User: The target is ribonuclease P protein component 1, from Archaea.

Target sequence: MITSRNLVHHEFIGLNVHATSKNNESLNLKGTIIDETKNTIKIEGMDNIERVIPKKGSIFVFEIPNGEKIEIDGDILSIRPEDRIKKRFKKI

Starting minibinder: SPYDLSLREPDDLLSRLYNVIENPKGNDESELRFILQRFDNHYSSKGTPTANEQLLMILQLAYGIAAKSPPGPEEKRRVIQEFMDRAERRQ

Folding the sequences together gives this model.
Amino acid sequence: MITSRNLVHHEFIGLNVHATSKNNESLNLKGTIIDETKNTIKIEGMDNIERVIPKKGSIFVFEIPNGEKIEIDGDILSIRPEDRIKKRFKKI
Amino acid sequence: SPYDLSLREPDDLLSRLYNVIENPKGNDESELRFILQRFDNHYSSKGTPTANEQLLMILQLAYGIAAKSPPGPEEKRRVIQEFMDRAERRQ
């Protein structure tokens, strides 16, 4: 179950997100996450256009399945997805 | 892991961009121009307003990092501003 506490270590693909540039709030984009790399998140908007967003310098507001919206600073997400997800198991 | 080859170049270029902005070197300007030209070529080949928005997000991020990175931020910001001006004229 995705929660605000475990979202950072959860797979992002399939989640809805609103990304906003820290340096220019008028540069903001919404979509469903379809891919992720160390430095980027790729989204597909309702217009069916794919957009590649840099993690650094962006603020991401994720919508999780329970309807909650979670804000995460993209600077802390600049890690390979496989490495970010693995960290969830360190507490064992 | 990503299988989309269209994402590999932007990811690699972002890593190189952060490195050249944050670490001073004797020929930083030429490397910075090369990286920014690669981004500009990549997004201009798509020819859409949404591609240009993505380019502007990258350039404004780079500008902000350059402003905070010691030493010598003014030269780097000037180069980045040149590319931002070019991208803005396309809109």

Model: All structures and outcomes discussed here are computed predictions, not experimental measurements.

User: What does the binder mutation L7Y do?

Model: It is predicted to weaken binding greatly. L7, in helix 1, rests against the target's D35, T37, K42 and V52. With tyrosine there, the binder cannot be placed reliably, perhaps because the larger ring does not fit this patch. The starting design is kept.

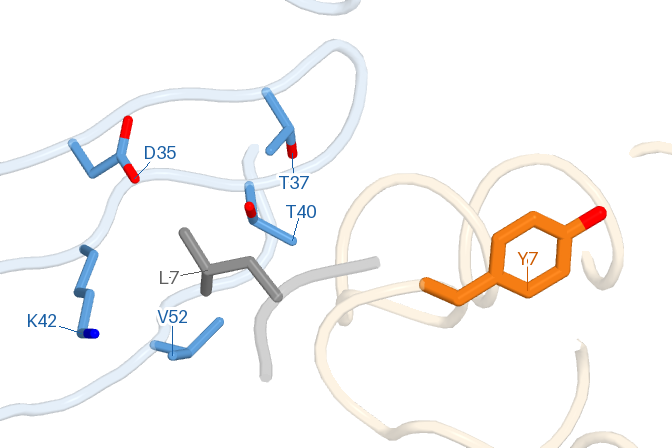
L7Y is overlaid on the earlier pose, with the old side chain gray, the new one orange, and target D35, T37, T40, K42 and V52 blue. These views use one predicted model apiece and draw its polar contacts as dashes; the text follows the consensus of the predictions, so the two can differ.

User: How about Q54W?

Model: This mutant ranks worse and is dropped. Q54, in helix 3, lies against target R51 and hydrogen-bonds to the backbone of V52. Tryptophan touches target I53 instead, and binder Q60 loses target N23 and N24. The added bulk seems a poor trade for a hydrogen bond to the strand.

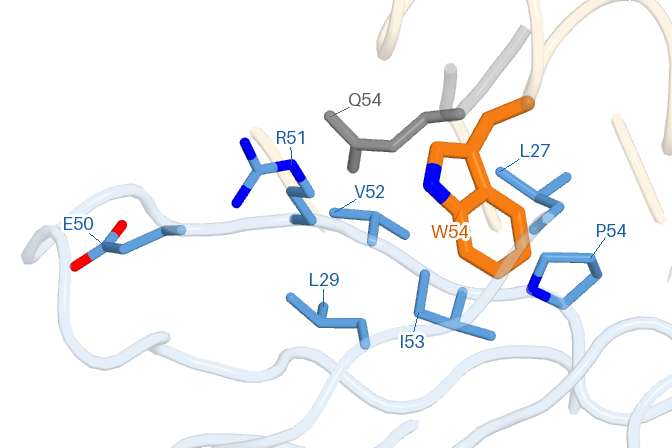
Q54W is shown with target residues including R51, V52, I53 and P54.

User: And T50E?

Model: T50E is predicted to bind far better, making it the best design so far. The helix 3 threonine touches target R51, whereas glutamate has no steady partner. The pose shifts: binder M57 meets target P54, Q60 hydrogen-bonds to target S26, and L61 reaches target G57, while L7 leaves target D35, T37 and K42. The gain may come from this repositioning, as no salt bridge from the glutamate explains it.

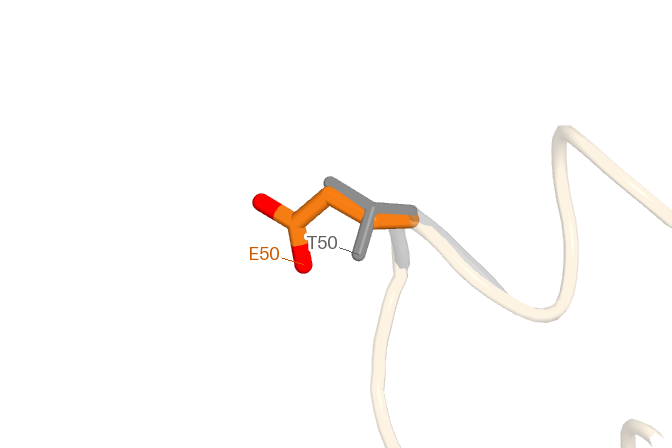
T50E is shown with the old binder overlaid on the new pose and no target residue close enough to draw.

User: What happens when L5F is added to that?

Model: It is predicted to be strongly deleterious and is discarded. Binder L5 sits in a loop with no lasting target contact, yet phenylalanine leaves the complex without a dependable pose. The contacts do not explain why.

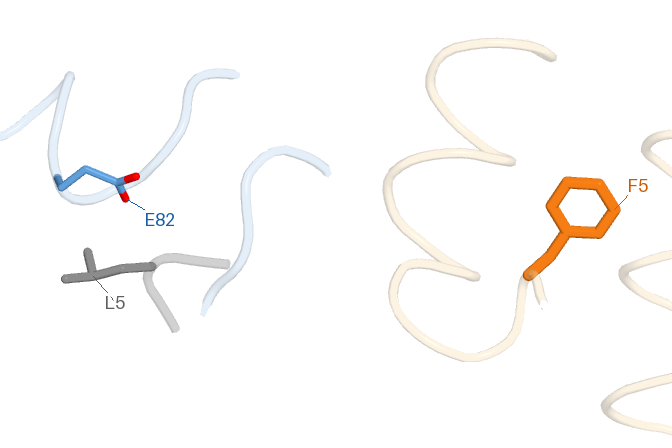
L5F is overlaid on the earlier pose, with target E82.

User: What about P2W?

Model: The mutation is predicted to be neutral, so proline stays. Neither side chain engages the target steadily from this loop, although binder M57 loses its contact with target L29.

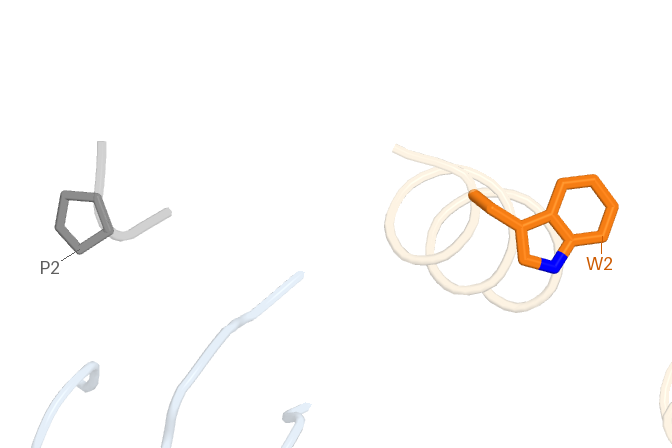
P2W is shown with the old binder overlaid on the new pose and no target residue within drawing range.

User: How does L14V fare?

Model: It ranks far worse than the best design so far. L14, in helix 1, leans on target N39, and the valine mutant has no trustworthy bound arrangement. Valine is shorter and branches next to the backbone, which could cost both reach and helix stability.

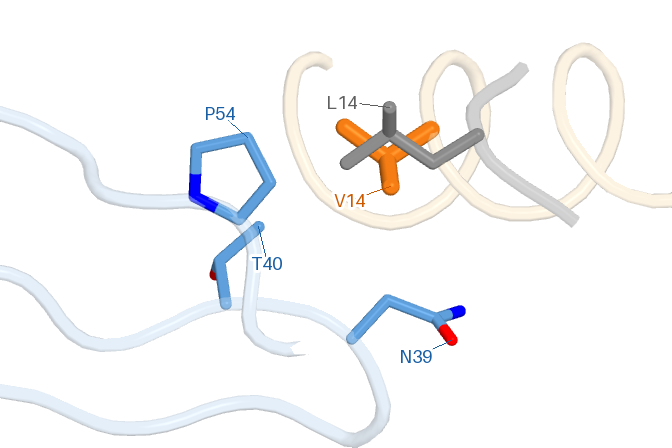
L14V is shown beside target N39, T40 and P54.

User: What does I65E do?

Model: It is predicted to destabilize the complex greatly. I65, in helix 3, contacts target K56, but glutamate ends up near the similarly charged target D75. In the shifted pose, binder E50 and Q54 gain target I49 and R51, respectively, while Q60 loses its bond to target S26. Repulsion and lost packing may both contribute.

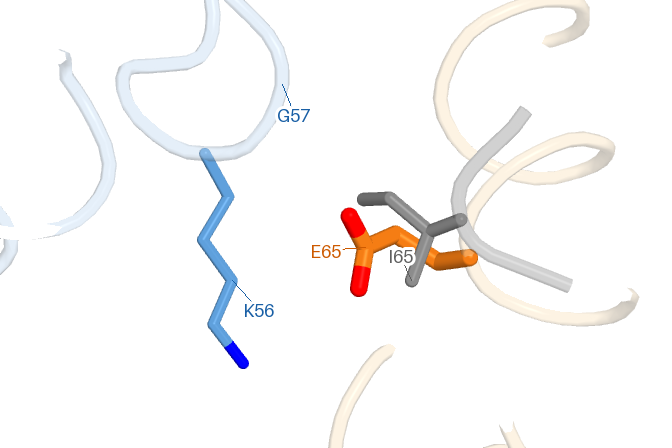
I65E is shown with target K56 and G57.

User: And Q60L?

Model: Binding is predicted to weaken sharply. Leucine touches target N24 from helix 3 but cannot make glutamine's hydrogen bond to target S26. The binder moves, bringing L14 to target P54 and E50 to target I49, and separating I65 from target K56. This polar target loop may prefer a polar neighbor.

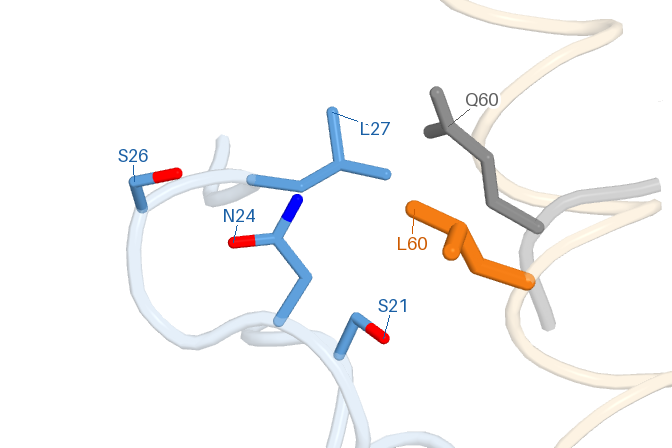
Q60L is shown among target S21, N24, S26 and L27.

User: What about I65L?

Model: It ranks far worse, so I65 stays. Leucine fails to hold target K56, and the pose shifts. Binder L61 trades target G57 for K56, Q54 trades packing against target V52 for R51, L14 gains target P54, and Q60 loses its bond to target S26. Since an uncharged isomer also fares badly, isoleucine's particular shape probably matters.

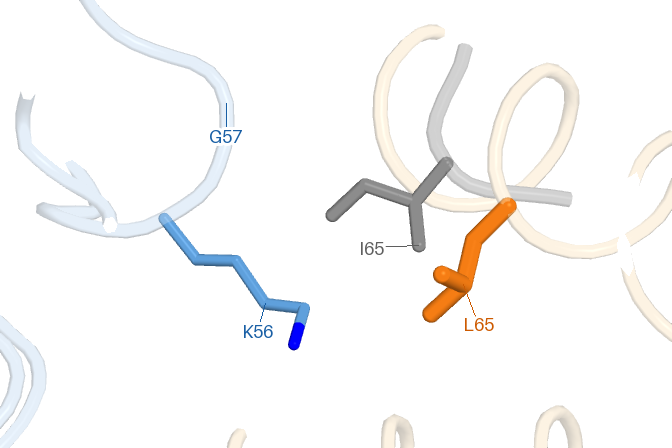
I65L is shown next to target K56 and G57.

User: How does P10L compare?

Model: P10L is predicted to strengthen binding and joins T50E in the best design so far. Proline has no steady target contact, and leucine only grazes target V52. As the pose adjusts, binder L7 settles against target D35, T37 and V52, while Q54 loses packing with target V52, M57 leaves target L29, and Q60 loses its bond to target S26. Replacing proline may help helix 1 seat L7.

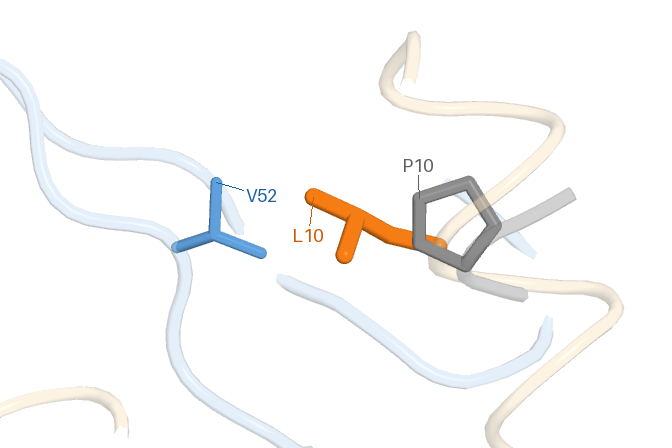
P10L is shown with target V52.

User: What does M57H do on that background?

Model: It ranks about the same and is not adopted. M57, in helix 3, covers target L27, I53 and P54. Histidine keeps L27 and P54 and exchanges I53 for S21, while binder E53 loses target L27. The patch appears to tolerate a more polar ring.

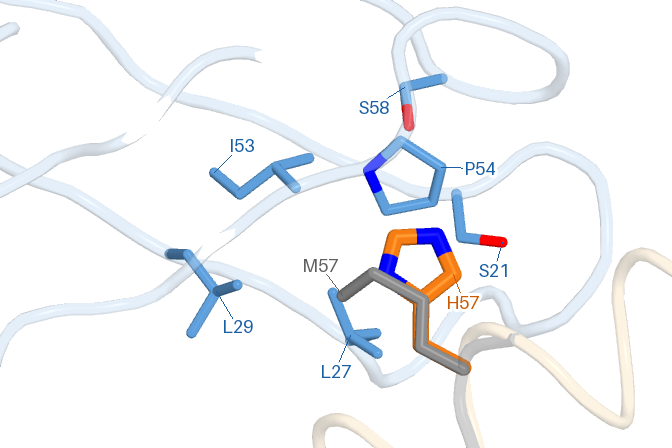
M57H is shown with target S21, L27, L29, I53, P54 and S58.

User: And M57Y?

Model: Predicted binding is essentially unchanged, so methionine stays. Tyrosine keeps methionine's partners, adds target S21 and L29, and hydrogen-bonds to target S58 and the S21 backbone. Binder L14 gains target P54 and Q60 gains target L27. Losses may offset all this: E53 leaves target L27, L61 leaves target K56, and Q60 no longer bonds to target N24.

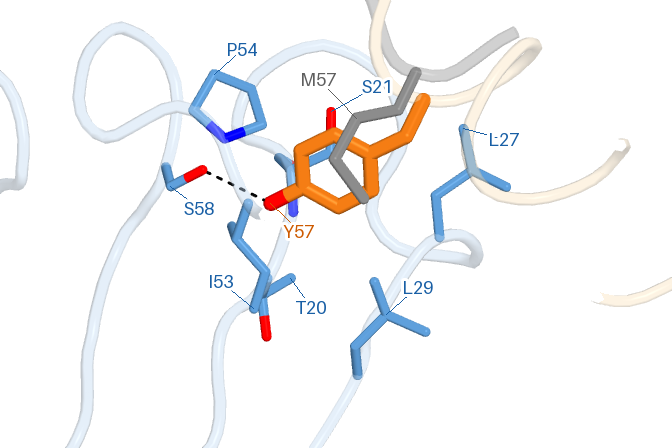
M57Y is shown with target residues including S21, L27, L29, I53, P54 and S58.

User: What happens with L14S?

Model: This mutant is predicted to bind far worse. Serine only brushes target N39 and T40, where leucine sits against N39. Binder S15 loses its hydrogen bond to N39, and binder E53 and M57 lose target L27, although M57 gains target T20 and L29 and I58 gains target P54. Serine is probably too small to support this region.

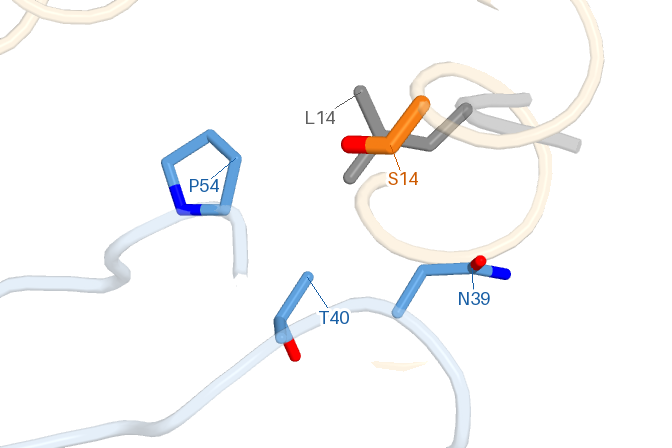
L14S is shown near target N39, T40 and P54.

User: How about E53Q?

Model: It is predicted to be neutral and is not carried forward. Both side chains touch target L27 from helix 3, suggesting that the negative charge matters little.

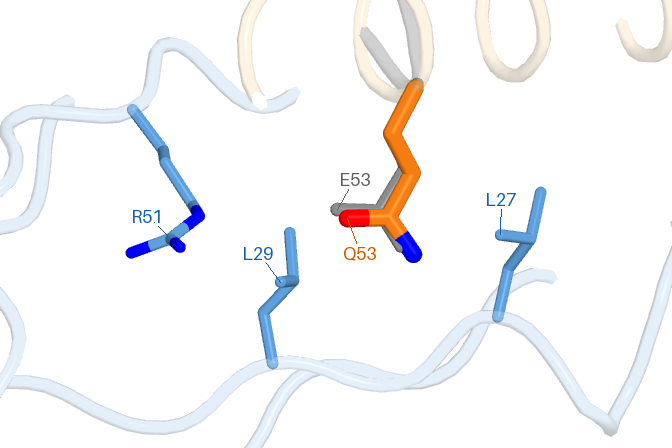
E53Q is shown with target L27, L29 and R51.

User: And Q60R?

Model: The ranking hardly moves, and glutamine stays. Arginine still lies against target N24 but lacks glutamine's hydrogen bond to it, and binder E53 loses target L27. A long polar side chain may matter more here than any particular bond, though the comparison with Q60L involves an earlier background.

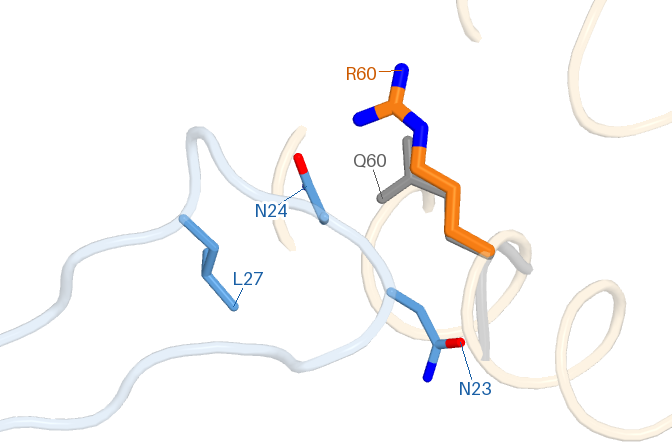
Q60R is shown beside target N23, N24 and L27.

User: What does E53T do?

Model: It ranks level with the best design so far, which is retained. Threonine keeps target L27 and adds L29. Binder L14 gains target P54, and binder E50 meets target R51 but nears the negative D47. Meanwhile, E22 loses its salt bridge to target K56, M57 leaves target P54, and Q60 loses its bond to target N24. The changes seem to cancel.

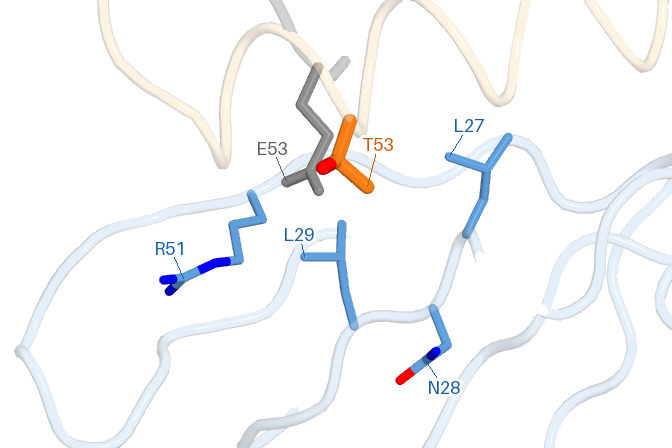
E53T is shown with target L27, N28, L29 and R51.

User: What about G64S?

Model: The predicted effect is neutral, so glycine remains. Binder G64 scarcely reaches target N23, while serine hydrogen-bonds to it. Such a bond may do little more than replace bonds to water.

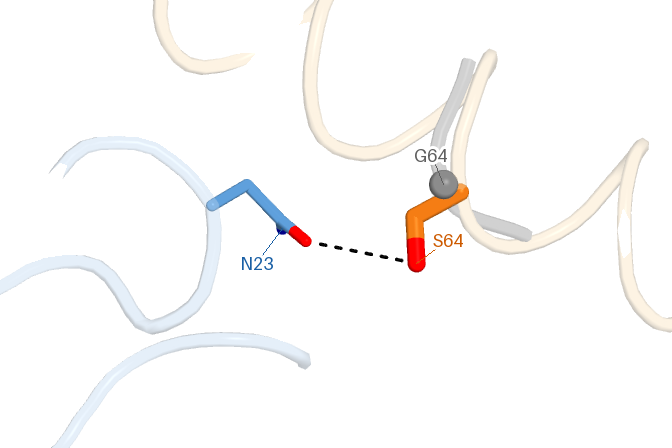
G64S is shown with target N23.

User: How does L14Y fare?

Model: It is predicted to bind about as well and is not adopted. Tyrosine preserves the contact with target N39 and extends to T40 and P54. There appears to be room for a ring, but no clear reward.

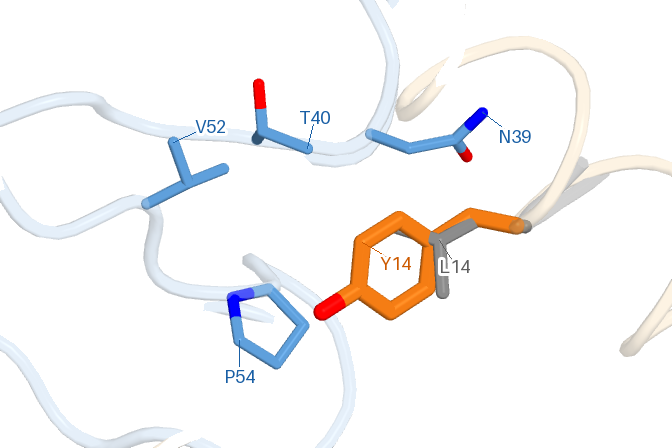
L14Y is shown among target N39, T40, V52 and P54.

User: And L14I?

Model: L14I ranks worse, so leucine stays. Isoleucine keeps target N39 and adds P54. Binder Y18 gains a bond to the target K56 backbone, I58 gains target P54, and M57 trades that proline for target L29. However, S15 loses its bond to target N39 and E53 loses target L27. As with valine, branching next to the backbone may suit this helical site poorly.

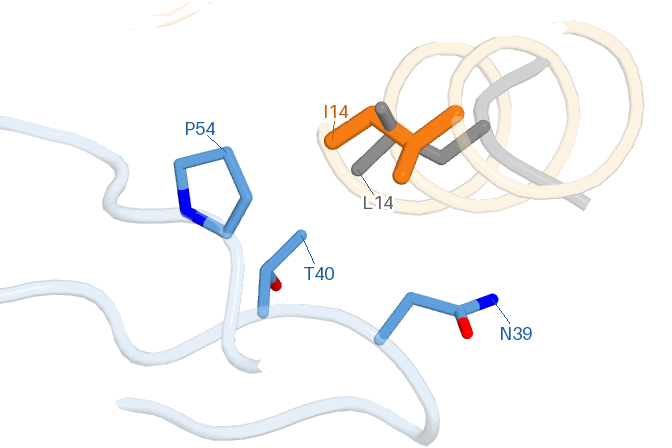
L14I is shown with target N39, T40 and P54.

User: Which design is best overall, and what does this target want from a binder?

Model: The best design carries P10L and T50E. It ranks far better than the start and has a confidently predicted interface.

Its sequence is: SPYDLSLRELDDLLSRLYNVIENPKGNDESELRFILQRFDNHYSSKGTPEANEQLLMILQLAYGIAAKSPPGPEEKRRVIQEFMDRAERRQ

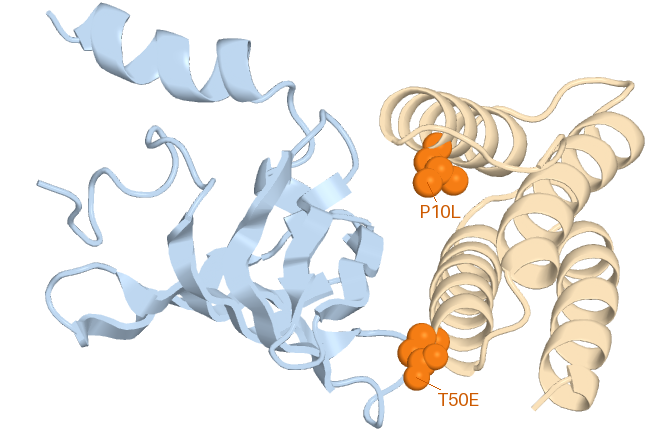
The final complex is shown with the target pale blue, the binder pale orange, and the P10L and T50E side chains as orange spheres.

The predictions favor an interface built from helices 1 and 3. In helix 1, L7 fits against target D35, T37 and V52, D11 hydrogen-bonds to the target's T37 to N39 loop, and L14 and S15 engage target N39. Binder Y18 lies against target K56, with which E22 forms a salt bridge. In helix 3, Q54 bonds to the target V52 backbone, M57 covers target L27, I53 and P54, Q60 bonds to target N24, and L61 meets target P54 and K56. The roles of D11, S15, Y18, E22 and L61 rest on modelled contacts alone.

On the binder, the predictions favor leucine at 7, a large residue without beta branching at 14, glutamine at 54, a long polar side chain at 60 and isoleucine at 65. Leucine at 10 and glutamate at 50 appear to help by adjusting the pose, with E50 ending up against target I49. Position 57 accepts methionine, histidine or tyrosine, and 53 and 64 tolerate the polar replacements tried.

The predictions disfavor the aromatic replacements at 5, 7 and 54, small or beta-branched residues at 14, leucine at 60, and glutamate or leucine at 65. Extra contacts at one position do not ensure better predicted binding, so each mutation has to be judged across the whole interface.